# Reshaping a Minibinder for Glutathione S-Transferase, One Design at a Time

The target is glutathione S-transferase from *Sphingomonas*.

Target sequence: MLDDAQVLTEGPAILQYLADLRPKYGLAPENGSLERVRLQEWLNFITAEIHAGSSPLFDKSLPTAVQETVKAKLFRRLDIVEARLADADYLMGKRFTVADVYLFTVLGWMRFFSIGLDRWPSLPGYMRRVAERPSVSAALAREQEIAPVAE

Starting binder: GLTPVLRIRLRETGEELALAEADDGPVVVVISDDDGRVALEIEPDDPHALYLAFLAVFGDPDDEEDREDLLRLMDALYRAVGDRFREFLRRFR

Backbone model:
Amino acid sequence: MLDDAQVLTEGPAILQYLADLRPKYGLAPENGSLERVRLQEWLNFITAEIHAGSSPLFDKSLPTAVQETVKAKLFRRLDIVEARLADADYLMGKRFTVADVYLFTVLGWMRFFSIGLDRWPSLPGYMRRVAERPSVSAALAREQEIAPVAE
Amino acid sequence: GLTPVLRIRLRETGEELALAEADDGPVVVVISDDDGRVALEIEPDDPHALYLAFLAVFGDPDDEEDREDLLRLMDALYRAVGDRFREFLRRFR
Repeated sequence: MLDDAQVLTEGPAILQYLADLRPKYGLAPENGSLERVRLQEWLNFITAEIHAGSSPLFDKSLPTAVQETVKAKLFRRLDIVEARLADADYLMGKRFTVADVYLFTVLGWMRFFSIGLDRWPSLPGYMRRVAERPSVSAALAREQEIAPVAE
Repeated sequence: GLTPVLRIRLRETGEELALAEADDGPVVVVISDDDGRVALEIEPDDPHALYLAFLAVFGDPDDEEDREDLLRLMDALYRAVGDRFREFLRRFR
């Protein structure tokens, strides 16, 4: 039927749908498992605390005091990420998942907000580890070829 | 409505991927297979959407033509989302 397409919204839901289209890549634990719920905890944390938590910083007209308040809360959330990544290669442990895709993307914004990742000792190594994965490296190289959008 | 921008069909799986967009509307990726059609609406205020399609589009296919077709779709998606993101930033409150 022409009108029977099912519409999906929300990044965390879309990421899980895409992961399940290609199960052989292991980008999400099996649906219905406790491990999938742990992935969902990370996806919810990233969207609510880091993605939404940093979005006011796109508005450069905010008073300095407001910007500093937003950054202080964001830094505490990044402390939680640091604590996890000091102990593991990826958010879910040894396996790269769509939670790392999302985290890598939003951590990439920190330079736009003038936030250096050196404050969190494990984050620079994590960003390099993700960036060096073949699929991510290919995507980043392609973005450079098509003149990525300045933000 | 929506105007198709680019459509590809993967030889390895038979899946069809289509990018569609409308002025001032969302960027939509439609994935079609034997089980039906799913439309992924990518909002312009969600900049990580540039990377969301990466996993579906750039699945590292063994077929070289599928890989090239996926790269074309990825480029078109990246540009369409980037244009909407710049418009979102201009309207930021």

Nothing here has been tested in the laboratory: the structures, and every effect on binding, are a model's predictions.

## D60P and L71E

The first design changes two binder residues at the rim of the interface. D60, in a loop, becomes proline; it only grazes the target's Y25. L71, on helix 2, becomes glutamate; it brushes the target's R142. Computed binding stays about level, so the starting sequence remains the parent. Neither new side chain holds a steady contact. The likely reason for the small effect is that the old residues contributed little here.

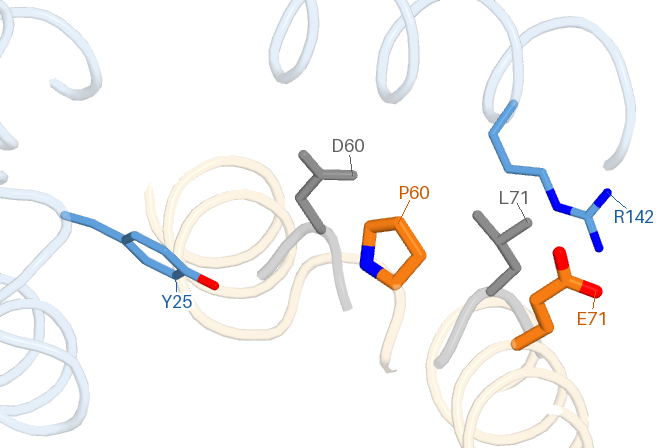
Close-up of L71E and D60P near the target's Y25 and R142, with the old side chains gray, the new ones orange and the target's residues blue. Only one of the repeated predictions is pictured each time, with dashes for its possible hydrogen bonds; the description keeps to bonds found in a majority of the models.

## P47K and F85W

P47, on helix 1, has no steady contact with the target. F85, on helix 2, lies against the target's F58 and E151. The replacements are lysine and tryptophan. Computed binding goes up, and this design becomes the new parent. W85 keeps F58 but gives up E151, while K47 still touches nothing steadily. Elsewhere, the binder's R7 now meets the target's M1, and its D45 meets H51 and W109. Tryptophan's broad aromatic surface probably suits F58, but the two replacements were made together, so the gain cannot be assigned to either.

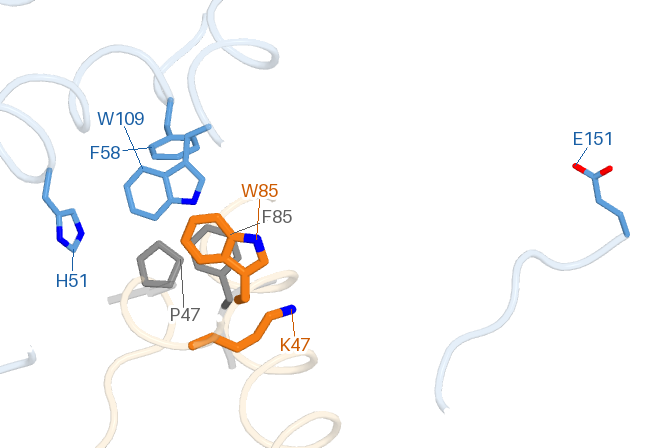
Close-up of F85W and P47K near the target's H51, F58, W109 and E151.

## Y51H and L55I

Both positions are on helix 1. Y51 packs against the target's E143, and L55 against its A139. Histidine replaces the first and isoleucine the second. Computed binding hardly moves, and the parent is kept. H51 adds a hydrogen bond to E143 and a contact with A139, and I55 still covers A139. Meanwhile, the binder's Y78 loses its own hydrogen bond to E143. One polar contact seems to have been traded for another.

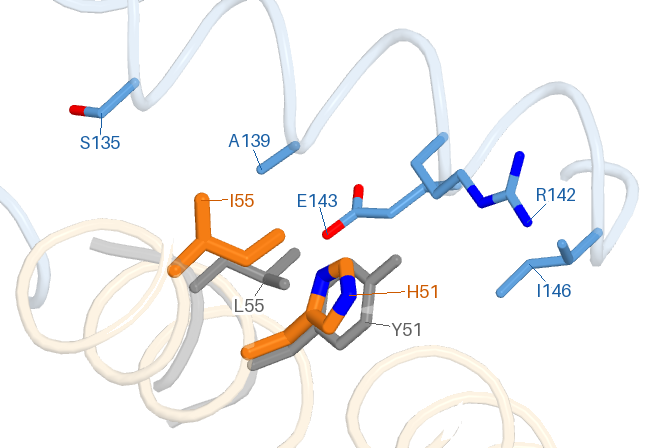
Close-up of Y51H and L55I near the target's S135, A139, R142, E143 and I146.

## E41R and H48R

Two arginines come in together. E41, on strand 4, packs on the target's V7 and T9, and its backbone pairs with that of L8. H48, on helix 1, packs on F104 and T105 and hydrogen-bonds to E143. With both replaced, computed binding goes up again, and this design takes over as the parent. R41 keeps all of E41's contacts. R48 lets go of F104 but stays on T105 and forms a salt bridge with E143. That pairing of opposite charges is a plausible source of the gain, though R41's share is not isolated.

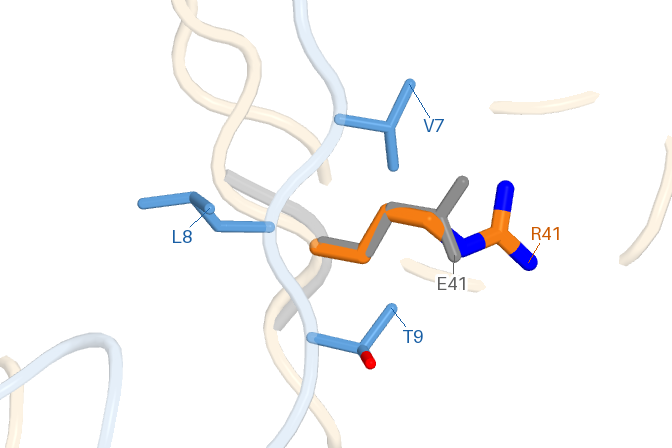
Close-up of E41R beside the target's V7, L8 and T9.

## G36E and D46E

Here two glutamates are introduced. G36, on strand 4, makes no steady contact; D46, on helix 1, lightly touches the target's G11, H51 and Y102. Computed binding goes down, and the parent stands. E46 gains ground locally, with a side-chain hydrogen bond to the backbone of G11 and packing on H51, while E36 merely skims Q6. The binder's L2, A18 and V29 also pick up contacts at the target's first residues, yet R41 loses V7. The contacts alone do not explain the drop.

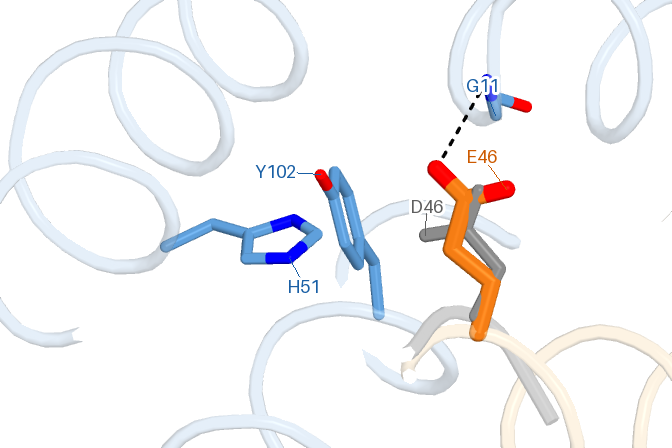
Close-up of D46E near the target's G11, H51 and Y102.

## G36E and L55I

G36E returns, this time with L55I. In the parent, G36 still touches nothing steadily and L55 still packs on the target's A139. The result is lower computed binding, and the parent is unchanged. I55 holds A139 and adds S135, so lost contact at that position is not the problem. Around E36, the same shifts appear as in the previous design, including R41's loss of V7. Since L55I was roughly neutral beside Y51H, suspicion falls on G36E, but no design tests it alone.

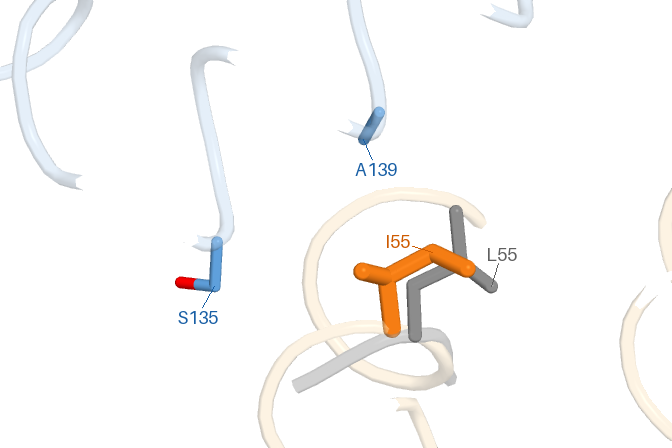
Close-up of L55I near the target's S135 and A139.

## V30W and R79I

V30, on strand 3, packs on the target's M1, and R79, on helix 2, lies along I146. Tryptophan replaces the valine, and isoleucine the arginine. Computed binding goes down sharply, leaving the parent in place. W30 moves from M1 to L2, and I79 has no steady contact at all. Isoleucine is shorter than arginine and may simply not reach I146. How the large loss divides between the two positions is unknown.

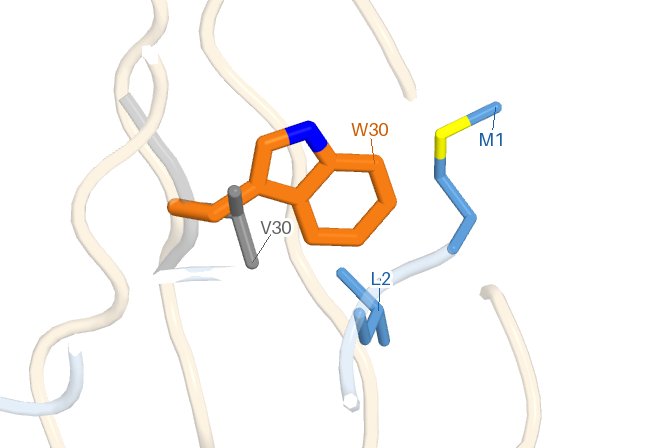
Close-up of V30W near the target's M1 and L2.

## R41Q and L50W

R41 packs on the target's V7 and T9, with its backbone bonded to L8. L50, on helix 1, sits against I14 and L15. The replacements are glutamine and tryptophan. This pair takes computed binding down, so the parent is retained. Q41 keeps T9 and the backbone pairing but drops V7, perhaps because it is shorter than arginine. W50 actually spreads further, onto G11 and L18. Nearby, R48 and Y51 gain contacts while A49 loses Y102. More contact at position 50 evidently does not rescue the design.

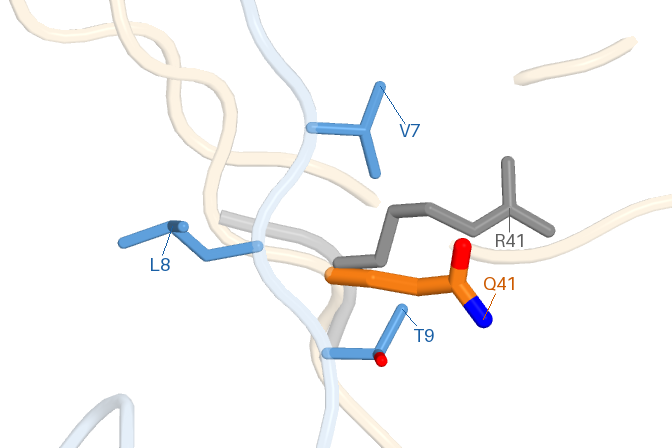
Close-up of R41Q beside the target's V7, L8 and T9.

## R79M and F92Y

Two helix 2 positions change: R79, which packs on the target's I146, becomes methionine, and F92, which packs on F58 and D59, becomes tyrosine. Computed binding is nearly unaltered, and the parent carries on. Both new residues keep the contacts of the old ones, although R48 loses its packing on T105. Methionine is long enough to cover I146, and tyrosine retains the aromatic ring, which probably explains the tolerance.

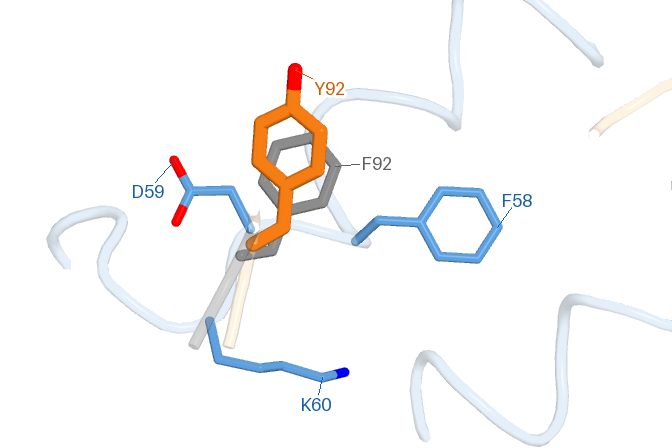
Close-up of F92Y near the target's F58, D59 and K60.

## A49L and A56G

On helix 1, A49 packs on the target's Y102 and T105, and its backbone hydrogen-bonds to T105. A56 makes only passing contact with Y25 and L27. Leucine and glycine replace them. Computed binding goes down, and the parent keeps its place. L49 reaches more of the target, adding L15 and V101, but the backbone bond to T105 is gone; G56 touches what A56 did. The bulkier leucine may be crowding a close approach, though A56G could also contribute.

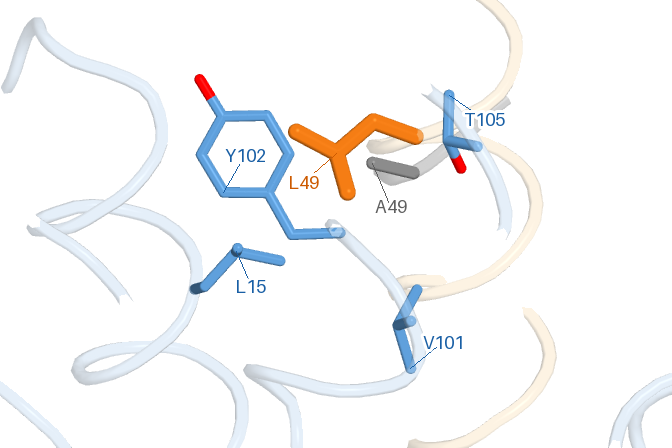
Close-up of A49L near the target's L15, V101, Y102 and T105.

## I31V and R37K

I31, on strand 3, skims the target's Y17, L18 and L21. R37, on strand 4, packs on M1 and A5, forms a salt bridge with D4 and pairs through its backbone with Q6. Each is replaced by a close relative, valine and lysine. Even so, computed binding goes down, and the parent remains. K37 preserves all of R37's contacts and adds a side-chain hydrogen bond to the backbone of M1. V31 loses its light touches, and R41 loses V7. These changes give no clear explanation.

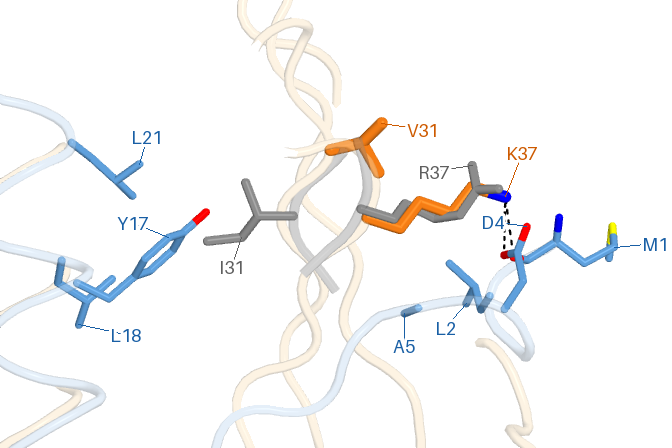
Close-up of R37K and I31V near the target's M1, L2, D4, A5, Y17, L18 and L21.

## D23P and F92L

D23 is a loop residue without steady target contact; it becomes proline. F92, packed on the target's F58 and D59, becomes leucine. The design sees computed binding go down, and the parent is not replaced. L92 still meets F58 but releases D59, and P23 remains out of contact. Leucine is greasy but lacks an aromatic ring, a likely handicap beside F58. The effect of D23P cannot be separated out.

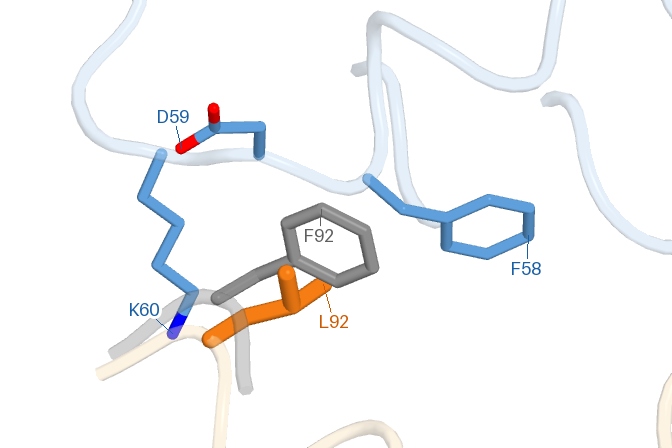
Close-up of F92L near the target's F58, D59 and K60.

## I31F and A39V

Both replacements add bulk to the sheet. I31 lightly touches the target's Y17, L18 and L21; A39, on strand 4, pairs through its backbone with Q6 and L8 and packs on V7. Computed binding falls steeply, and the parent holds. F31 settles on L21, and V39 keeps every contact A39 had. The contact list therefore does not account for the fall; strain from the extra bulk is one possibility.

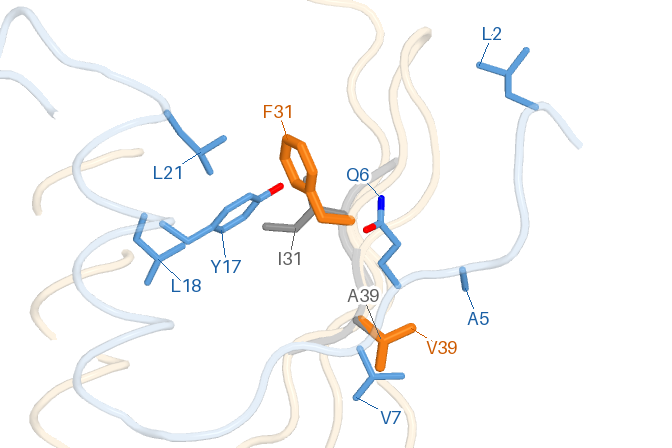
Close-up of A39V and I31F near the target's L2, A5, Q6, V7, Y17, L18 and L21.

## V57I and F92K

V57, on helix 1, packs on the target's L18 and R22, and becomes isoleucine. F92, on F58 and D59, becomes lysine. Down goes computed binding, and the parent stays. I57 keeps its contacts and adds L27. K92 holds on to D59, which carries the opposite charge, but leaves F58. Losing the aromatic ring probably costs more than the charge returns, with V57I's part unresolved.

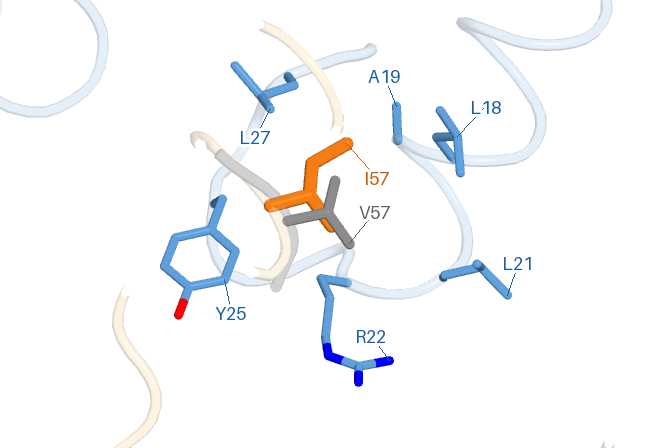
Close-up of V57I near the target's L18, A19, L21, R22, Y25 and L27.

## E15D and R37A

E15, on strand 2, forms a salt bridge with the target's R22; aspartate replaces it. R37, with its salt bridge to D4 and its packing on M1 and A5, is cut back to alanine. Computed binding drops by a large margin, so the parent survives. D15 keeps its salt bridge, whereas A37 keeps only A5 and the backbone pairing with Q6. The missing charge opposite D4 is the likeliest cause.

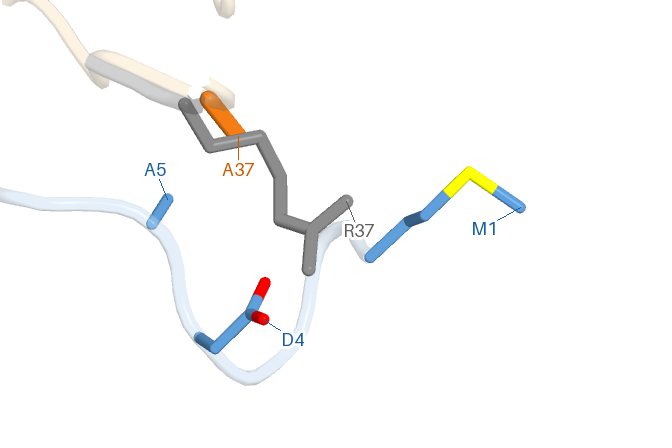
Close-up of R37A near the target's M1, D4 and A5.

## L50K and L55A

Two helix 1 leucines are replaced: L50, on the target's I14 and L15, by lysine, and L55, on A139, by alanine. Computed binding goes down, with the parent unchanged. K50 keeps only I14, and A55 barely reaches A139. The binder's L52 and F54 also lose V101 and L18, while A49 gains V101. A charged side chain among greasy target residues is probably unfavorable, though the smaller A55 may matter too.

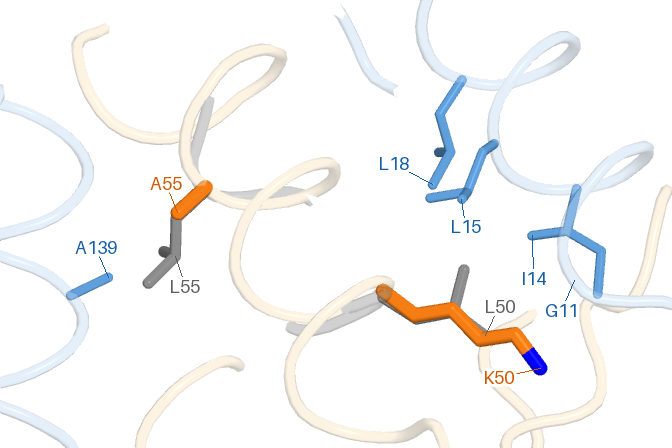
Close-up of L50K and L55A near the target's G11, I14, L15, L18 and A139.

## R37N and V57L

R37, bridged to the target's D4, becomes asparagine; V57, on L18 and R22, becomes leucine. Once more computed binding goes down, and the parent is kept. N37 hydrogen-bonds to D4 and the backbone of M1 but, being uncharged, cannot form the salt bridge, which may explain the loss. L57 spreads onto A19, Y25 and L27, without an overall benefit.

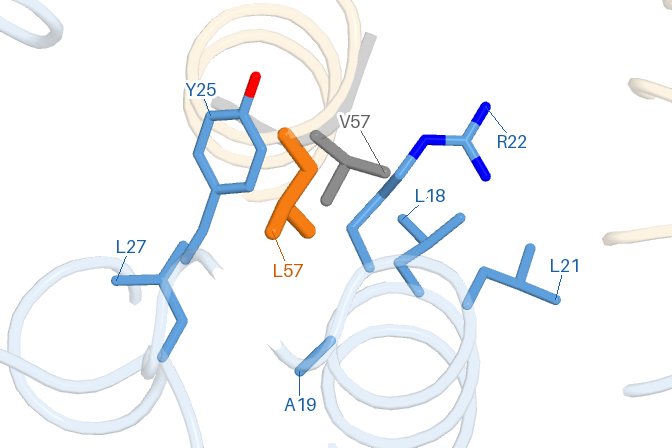
Close-up of V57L near the target's L18, A19, L21, R22, Y25 and L27.

## The best design

The best design is the parent carrying P47K, F85W, E41R and H48R. Its computed binding is far above that of the starting binder.

Final binder: GLTPVLRIRLRETGEELALAEADDGPVVVVISDDDGRVALRIEPDDKRALYLAFLAVFGDPDDEEDREDLLRLMDALYRAVGDRWREFLRRFR

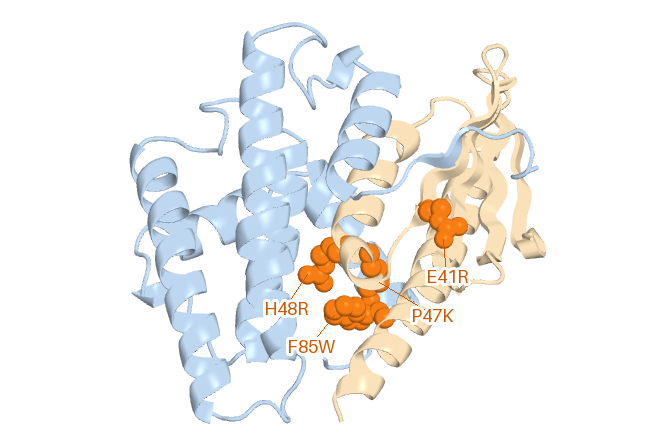
The whole final complex, with the target pale blue, the binder pale orange and the side chains that differ from the start shown as orange spheres.

## What this target wants from a binder

Strand 4 lines up with the target's Q6 to L8 through the backbones of R37, A39 and R41. At position 37, the predictions favor arginine, opposite D4: lysine, asparagine and alanine all came in lower, each with a partner change. Lysine's result shows that keeping the charge and the contacts may not be enough. Position 39 is best left as small alanine, and position 36 as glycine, though neither was tested alone. Arginine at 41 belongs to the best design, and glutamine there did worse alongside L50W.

On helix 1, the model favors arginine at 48, where it can pair with E143. Leucine at 50 suits the greasy patch of I14 and L15; lysine and tryptophan both appeared in weaker designs. Small alanine at 49 and valine at 57 also look preferable to larger side chains, even when those touch more of the target. Position 55 seems to accept isoleucine, while alanine there is doubtful.

On helix 2, aromatic side chains suit the area around F58: tryptophan at 85 is in the best design, and at 92 phenylalanine or tyrosine is favored over leucine or lysine. Position 79 appears to need length to cover I146, which arginine and methionine both provide.

The main things to avoid are extra bulk in the sheet, lost charge opposite D4, and the assumption that more contacts mean stronger predicted binding. Most replacements were made in pairs, so these preferences are leads to test one at a time.